Engineer: A lone histidine sits in a loop at one end of this site, which spans a strand and a helix of a DUF6894 domain-containing protein from Methylobacterium.

The target sequence is MPRYFIDTVDHVAVRDDEGTVLPDRAALRDLLRRTLTALLHDEGEETGVNDFTARAYDEDGRLVMLARASFHVVDP

The 86-residue starting minibinder is MSEEDVEELLRAVRKVMRIAEIPREGIPADEVVFPYTIEAPGFTADAVIRPEEDEVLADVRVRDREGNIYFLFLRKRPGEDSWRLE

Folding the sequences together gives this model.
Amino acid sequence: MPRYFIDTVDHVAVRDDEGTVLPDRAALRDLLRRTLTALLHDEGEETGVNDFTARAYDEDGRLVMLARASFHVVDP
Amino acid sequence: MSEEDVEELLRAVRKVMRIAEIPREGIPADEVVFPYTIEAPGFTADAVIRPEEDEVLADVRVRDREGNIYFLFLRKRPGEDSWRLE
């Protein structure tokens, strides 16, 4: 089963040094989706822009998936 | 470290503690500890996160721009936004 290394970046870069073994790309996509939505939920103390990027790399160091999530409120 | 750097560090540690709580299907039995590297303009840190049944634990080693080393030990309940320093 492939191992993926996931970085998350907003203002501060966080790197997963051990990586996660997942059965396939669908599982990777689901993990990225769950990660970014959890971060958006937890960082919702302000009504401003929250923007998170997650990048997944394989064991060869290749970028295999990139995900972004953001939430924006515009006051009239 | 400045107060702004400390606040950013604590936010980053809270983020990694939350990420470590996310269930991963197909996880090998030996993946009970999650090491993270945190890089920010004012500091770098190495965090080891241990999610447990009743709490999430974090051991953090921080280096600021001047080379000073700090250690933090934090814990919180799973799924909660609050934590405490030890």

How do they meet?

Analyst: The binder's first strand pairs with target A13, R15 and D17, while its first helix reaches from that histidine, H11, across the target's helix. All structures and outcomes here are computed, not measured. Each mutant is compared with the parent sequence, the best design so far.

Engineer: Does T37H/D81N undermine what the parent sequence does well?

Analyst: No, it is predicted to keep pace. On the binder's first strand, H37 keeps the backbone pairing with target R15 but loses threonine's hydrogen bond to D17. Binder E39 also loses its salt bridge to R15. N81 removes a negative charge near target D42 and E45, which might offset those losses. Neither replacement is kept.

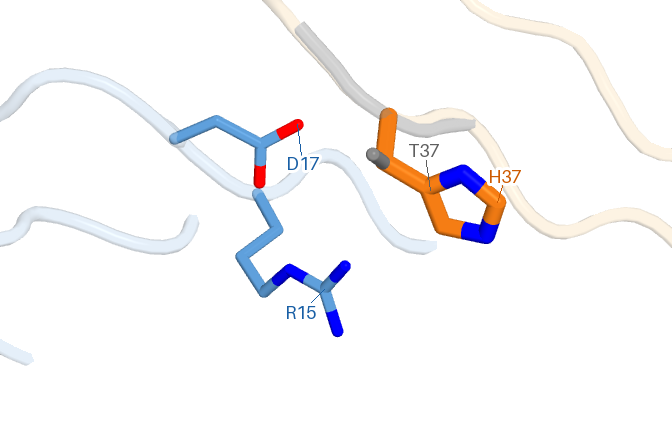
T37H beside target R15 and D17, with the old side chain gray, the new one orange and target residues blue. Only one of the repeated predictions is pictured each time, with dashes for its possible hydrogen bonds; only those that persist from model to model count as bonds in the text.

Engineer: If we introduce E86R, should the binder improve?

Analyst: Expect no meaningful change. This last residue makes no steady target contact with either charge, so the parent sequence stays.

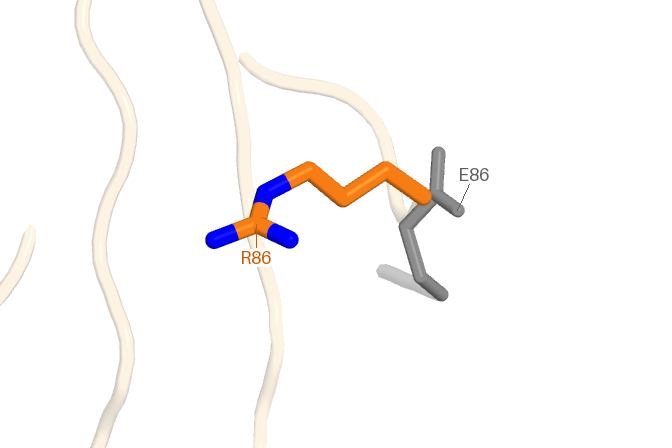
E86R, with no target residue close enough to draw.

Engineer: True or false: V33L weakens binding.

Analyst: False; predicted binding barely shifts. Valine and leucine in this binder loop both only graze target E18, so the extra carbon finds little to do. V33 stays.

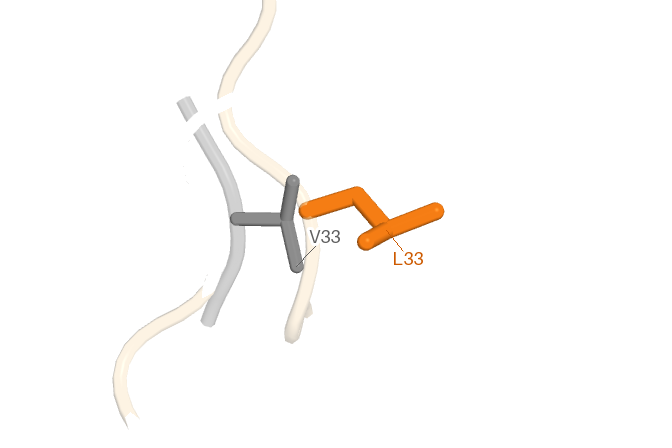
V33L, with no target residue near enough to show.

Engineer: Is A12F/Y36R beneficial, detrimental or neutral?

Analyst: Severely detrimental in the prediction, which yields no reliable complex. In the parent sequence, helix residue A12 brushes target V12, and strand residue Y36 rests against target V14 and D16. Phenylalanine may crowd the interface, or arginine may substitute poorly for a ring against valine. This mutant cannot separate the two.

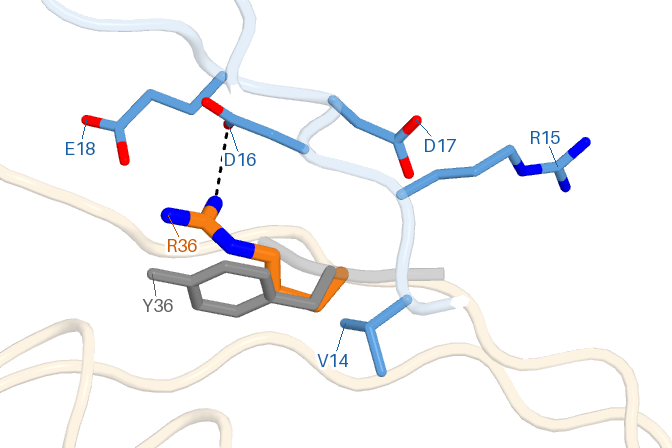
Y36R with the target stretch from V14 to E18.

Engineer: Does I22A undermine the parent sequence?

Analyst: Yes, predicted binding declines. I22, on the binder's first helix, nestles against target L31, R34 and T35, whereas alanine scarcely reaches the last two. Binder P23 also loses its backbone hydrogen bond to R34. New contacts, including a salt bridge from binder R24 to target D16, apparently cannot make up for the missing packing.

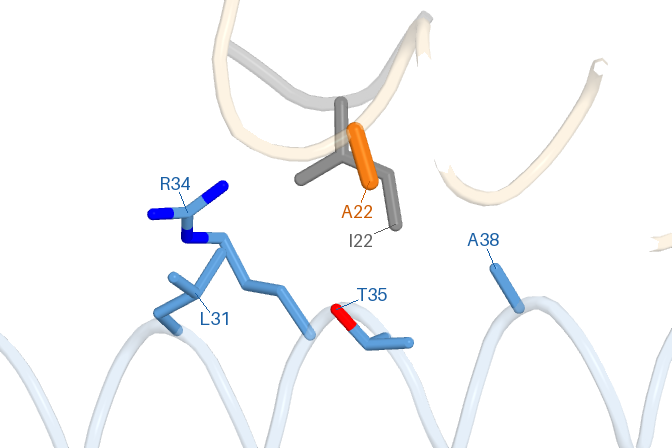
I22A facing target L31, R34, T35 and A38.

Engineer: With I22Y, should we expect improvement?

Analyst: No, expect a steep decline. Isoleucine's packing against the target helix gives way to a model with no dependable binding arrangement. A long, rigid ring probably fits this spot poorly. Since alanine also falls short, a medium-sized hydrophobic side chain seems suited here, and I22 stays.

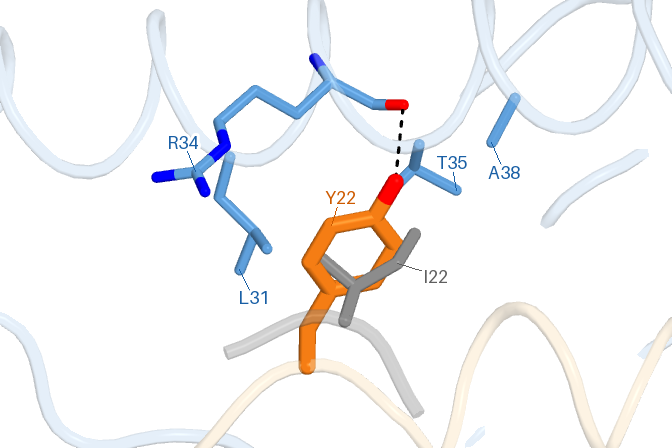
I22Y alongside target L31, R34, T35 and A38.

Engineer: True or false: V16A/P35L makes a weaker binder.

Analyst: False, it is predicted to bind more strongly. Helix residue A16 still touches target V14. Strand residue L35 keeps proline's backbone pairing with target D17 and its packing on E18, though packing on D17 goes, as does binder E8's on target H11. Those contacts don't explain the gain. Leucine may suit a strand better than proline, but neither replacement can take the credit alone. Both enter the parent sequence.

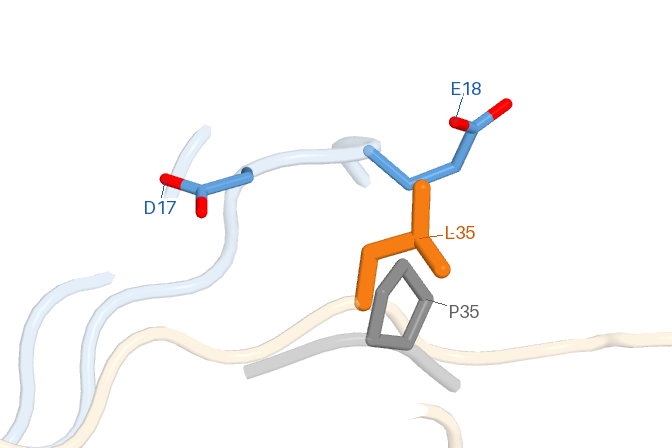
P35L next to target D17 and E18.

Engineer: Which label fits V33S/L35Q: beneficial, detrimental or neutral?

Analyst: Detrimental, as modelled. Binder S33 remains marginal to target E18. Q35 adds a backbone hydrogen bond with E18 but gives up leucine's packing there, and binder K15 gains contact with target V14. Losing nonpolar surface may be the cost, though both replacements do that.

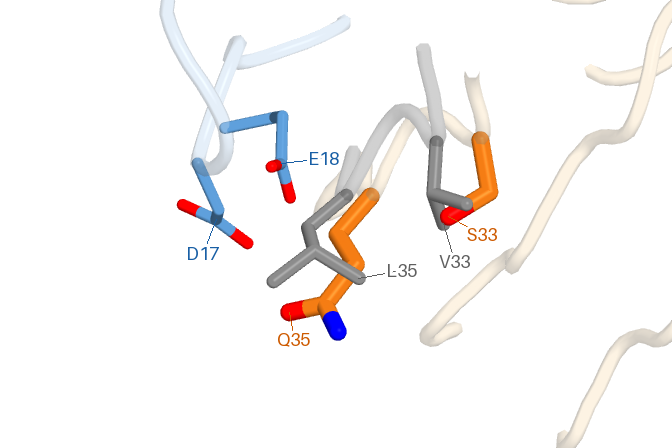
L35Q and V33S near target D17 and E18.

Engineer: Does E25Y undermine what already works?

Analyst: Yes, it lowers predicted binding. Both side chains at this binder helix position lean on target P23. Elsewhere, binder K15 gains contact with target V14 while binder L35 comes off target E18. The ring may nudge the binder, but the local contacts offer no clear reason. E25 stays.

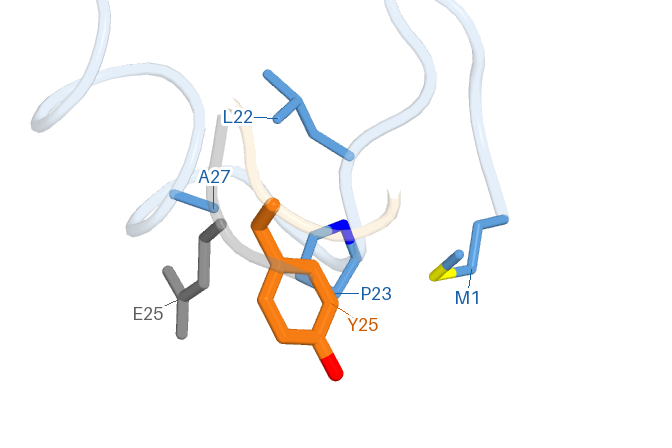
E25Y with target M1, L22, P23 and A27.

Engineer: If we introduce K15R, should the binder improve?

Analyst: Yes, improvement is expected. Lysine on the binder's helix already forms a salt bridge with target D10, hydrogen bonds to V12's backbone and lies against L39. Arginine keeps all that, adds a salt bridge to E43, and packs on V14 and E43. Its broad guanidinium group can serve both acids, which probably outweighs binder I19 leaving target T35. R15 joins the parent sequence.

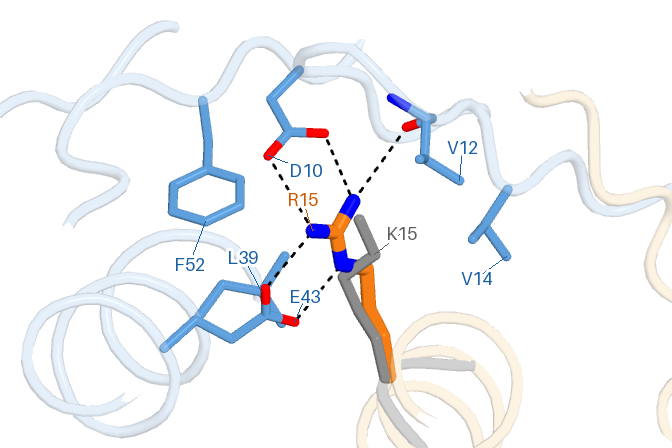
K15R among target D10, V12, V14, L39, E43 and F52.

Engineer: True or false: E8N weakens the binder.

Analyst: True, it is predicted to be weaker. E8, early in the binder's helix, hydrogen bonds to target H11 and packs against H11 and V12. The shorter, uncharged asparagine hardly reaches H11, suggesting that glutamate's length or charge secures this end. Binder I19 also shifts from target V14 to T35. We keep E8.

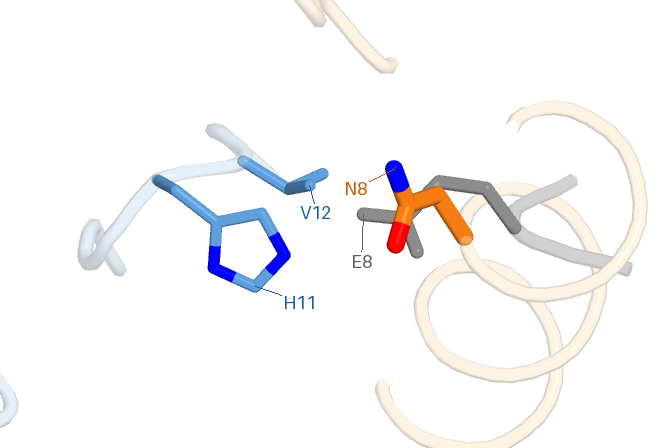
E8N beside target H11 and V12.

Engineer: How would you label R15Q/L35F?

Analyst: Strongly detrimental, by prediction. Binder Q15 retains only the packing on target L39, losing both salt bridges and the hydrogen bond to V12's backbone. Binder R11 picks up target D10 instead. F35 makes the same contacts as leucine, so the lost arginine is the likelier cause, although this mutant doesn't isolate it.

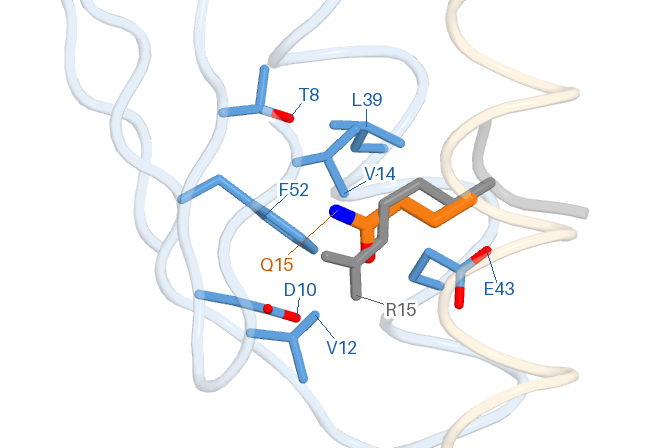
R15Q amid target T8, D10, V12, V14, L39, E43 and F52.

Engineer: Does I38M undermine the parent sequence?

Analyst: Yes, predicted binding falls sharply. I38, on the binder's pairing strand, lightly touches target V12, A13 and V14. Methionine packs on V14, but binder I19 loses that valine for T35, and binder T37 stops packing on target R15. The longer, flexible side chain may displace its neighbours or support the strand less well than branched isoleucine. I38 stays.

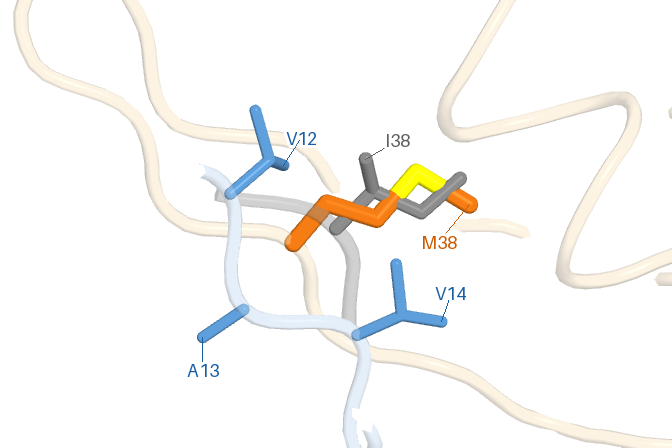
I38M opposite target V12, A13 and V14.

Engineer: Should we expect P23T to improve the binder?

Analyst: Yes, a large improvement is predicted. Binder P23 makes a backbone hydrogen bond to target R34. Threonine instead packs on target T20, and binder I22 takes over the bond to R34, while binder R24 stops packing on target T20 and L31. Removing proline's backbone constraint plausibly lets this part of the helix settle differently. T23 is carried forward.

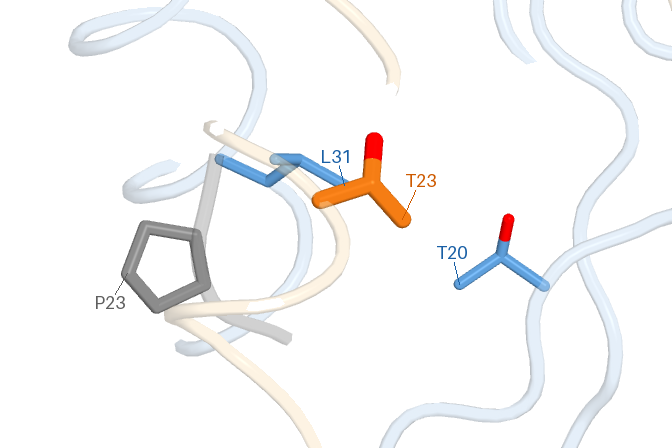
P23T near target T20 and L31, with the old binder laid onto the new pose.

Engineer: True or false: R15M/I22Y makes binding weaker.

Analyst: True, much weaker in the model. Binder M15 packs on target T8, D10 and F52 but cannot form arginine's salt bridges. Y22 loses the backbone bond to target R34 and lies along T35, A38 and L39, hydrogen bonding to D42. The ring finds a place here, though away from R34. Either replacement could be responsible, and both are dropped.

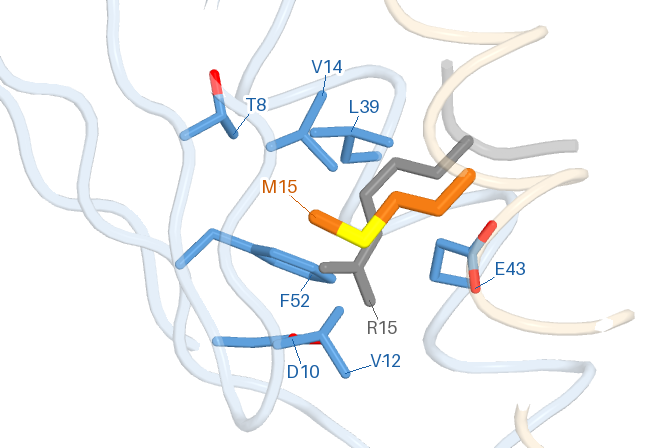
R15M surrounded by target T8, D10, V12, V14, L39, E43 and F52.

Engineer: Is T37Q beneficial, detrimental or neutral?

Analyst: Neutral, as predicted. Binder Q37 preserves the backbone pairing and packing with target R15, and trades a hydrogen bond to D17 for one to R15. As with histidine earlier, the backbone seems to matter more than the side chain. T37 stays.

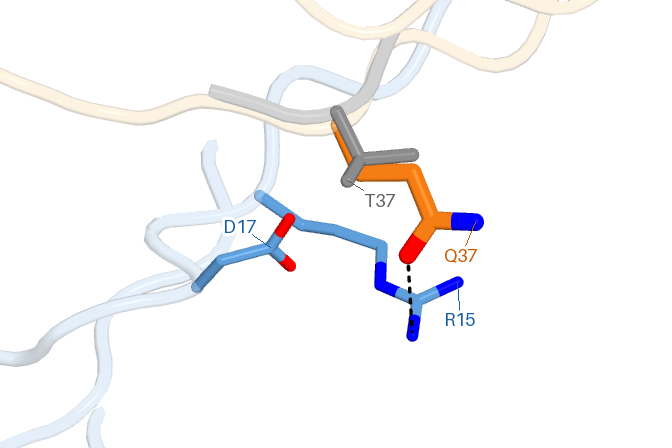
T37Q by target R15 and D17.

Engineer: Does E25N/Y36T undermine the parent sequence?

Analyst: Yes, expect weaker binding. Binder N25 loses glutamate's faint contact with target R34. T36 hydrogen bonds to target R15's backbone but gives up tyrosine's packing on V14 and D16. Binder I19 also leaves V14, and I22 loses its bond to R34 and packing on T35, despite a new salt bridge from binder R14 to target E46. The missing ring is a plausible cause, but both replacements could contribute.

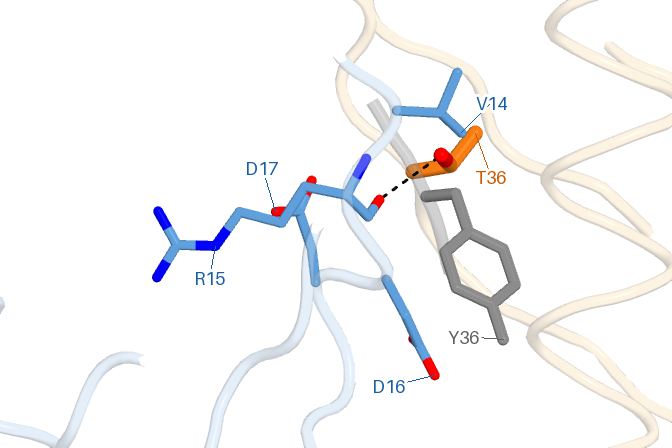
Y36T with target V14, R15, D16 and D17.

Engineer: If we introduce R11K/I27V, should the binder improve?

Analyst: Expect no meaningful change. Binder R11 only skims target H11 and E43, while lysine packs on E43 and forms a salt bridge with E46. Loop position 27 stays marginal to target T20 and V21, and binder E8 loses its packing on target V12. These peripheral changes may cancel, and neither replacement is kept.

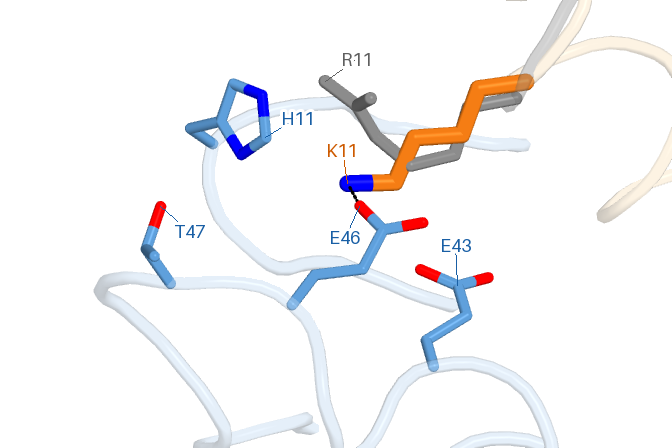
R11K near target H11, E43, E46 and T47.

Engineer: Which design comes out best overall?

Analyst: The one carrying K15R/V16A/P23T/P35L, predicted to bind far better than the start, with a confidently modelled interface.

Its sequence is MSEEDVEELLRAVRRAMRIAEITREGIPADEVVFLYTIEAPGFTADAVIRPEEDEVLADVRVRDREGNIYFLFLRKRPGEDSWRLE

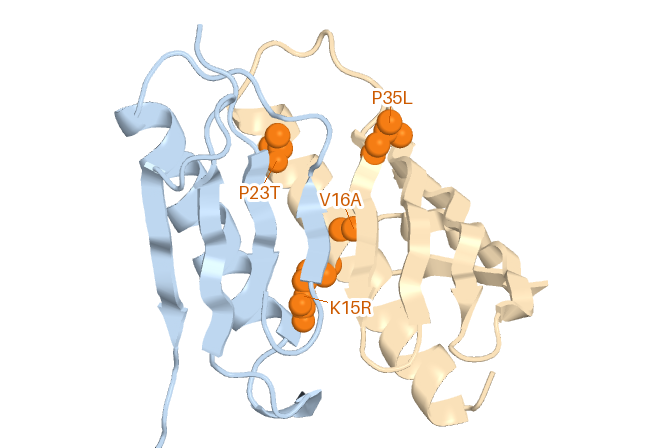
The final complex, with the target pale blue, the binder pale orange and the side chains that differ from the start as orange spheres.

Engineer: What does this target want from a binder?

Analyst: The predictions favor a helix with arginine at binder position 15, bridging target D10 and E43 while packing on V14, L39 and F52. They favor glutamate at 8 for target H11, isoleucine at 22 against R34 and T35, and threonine over proline at 23, beside T20. Binder R18's salt bridge to target D42 and I19's packing on T8 and V14 complete this face, though neither is varied.

Alongside, they favor a strand pairing through binder positions 37 and 39 with target R15 and A13, with room for different polar side chains at 37. Isoleucine is preferred at 38. Tyrosine at 36, against target V14 and D16, and leucine at 35 with alanine at 16 also look favorable, on evidence from paired replacements only.

They disfavor alanine or tyrosine at binder position 22, asparagine at 8, tyrosine at 25 and methionine at 38, and probably any loss of positive charge at 15.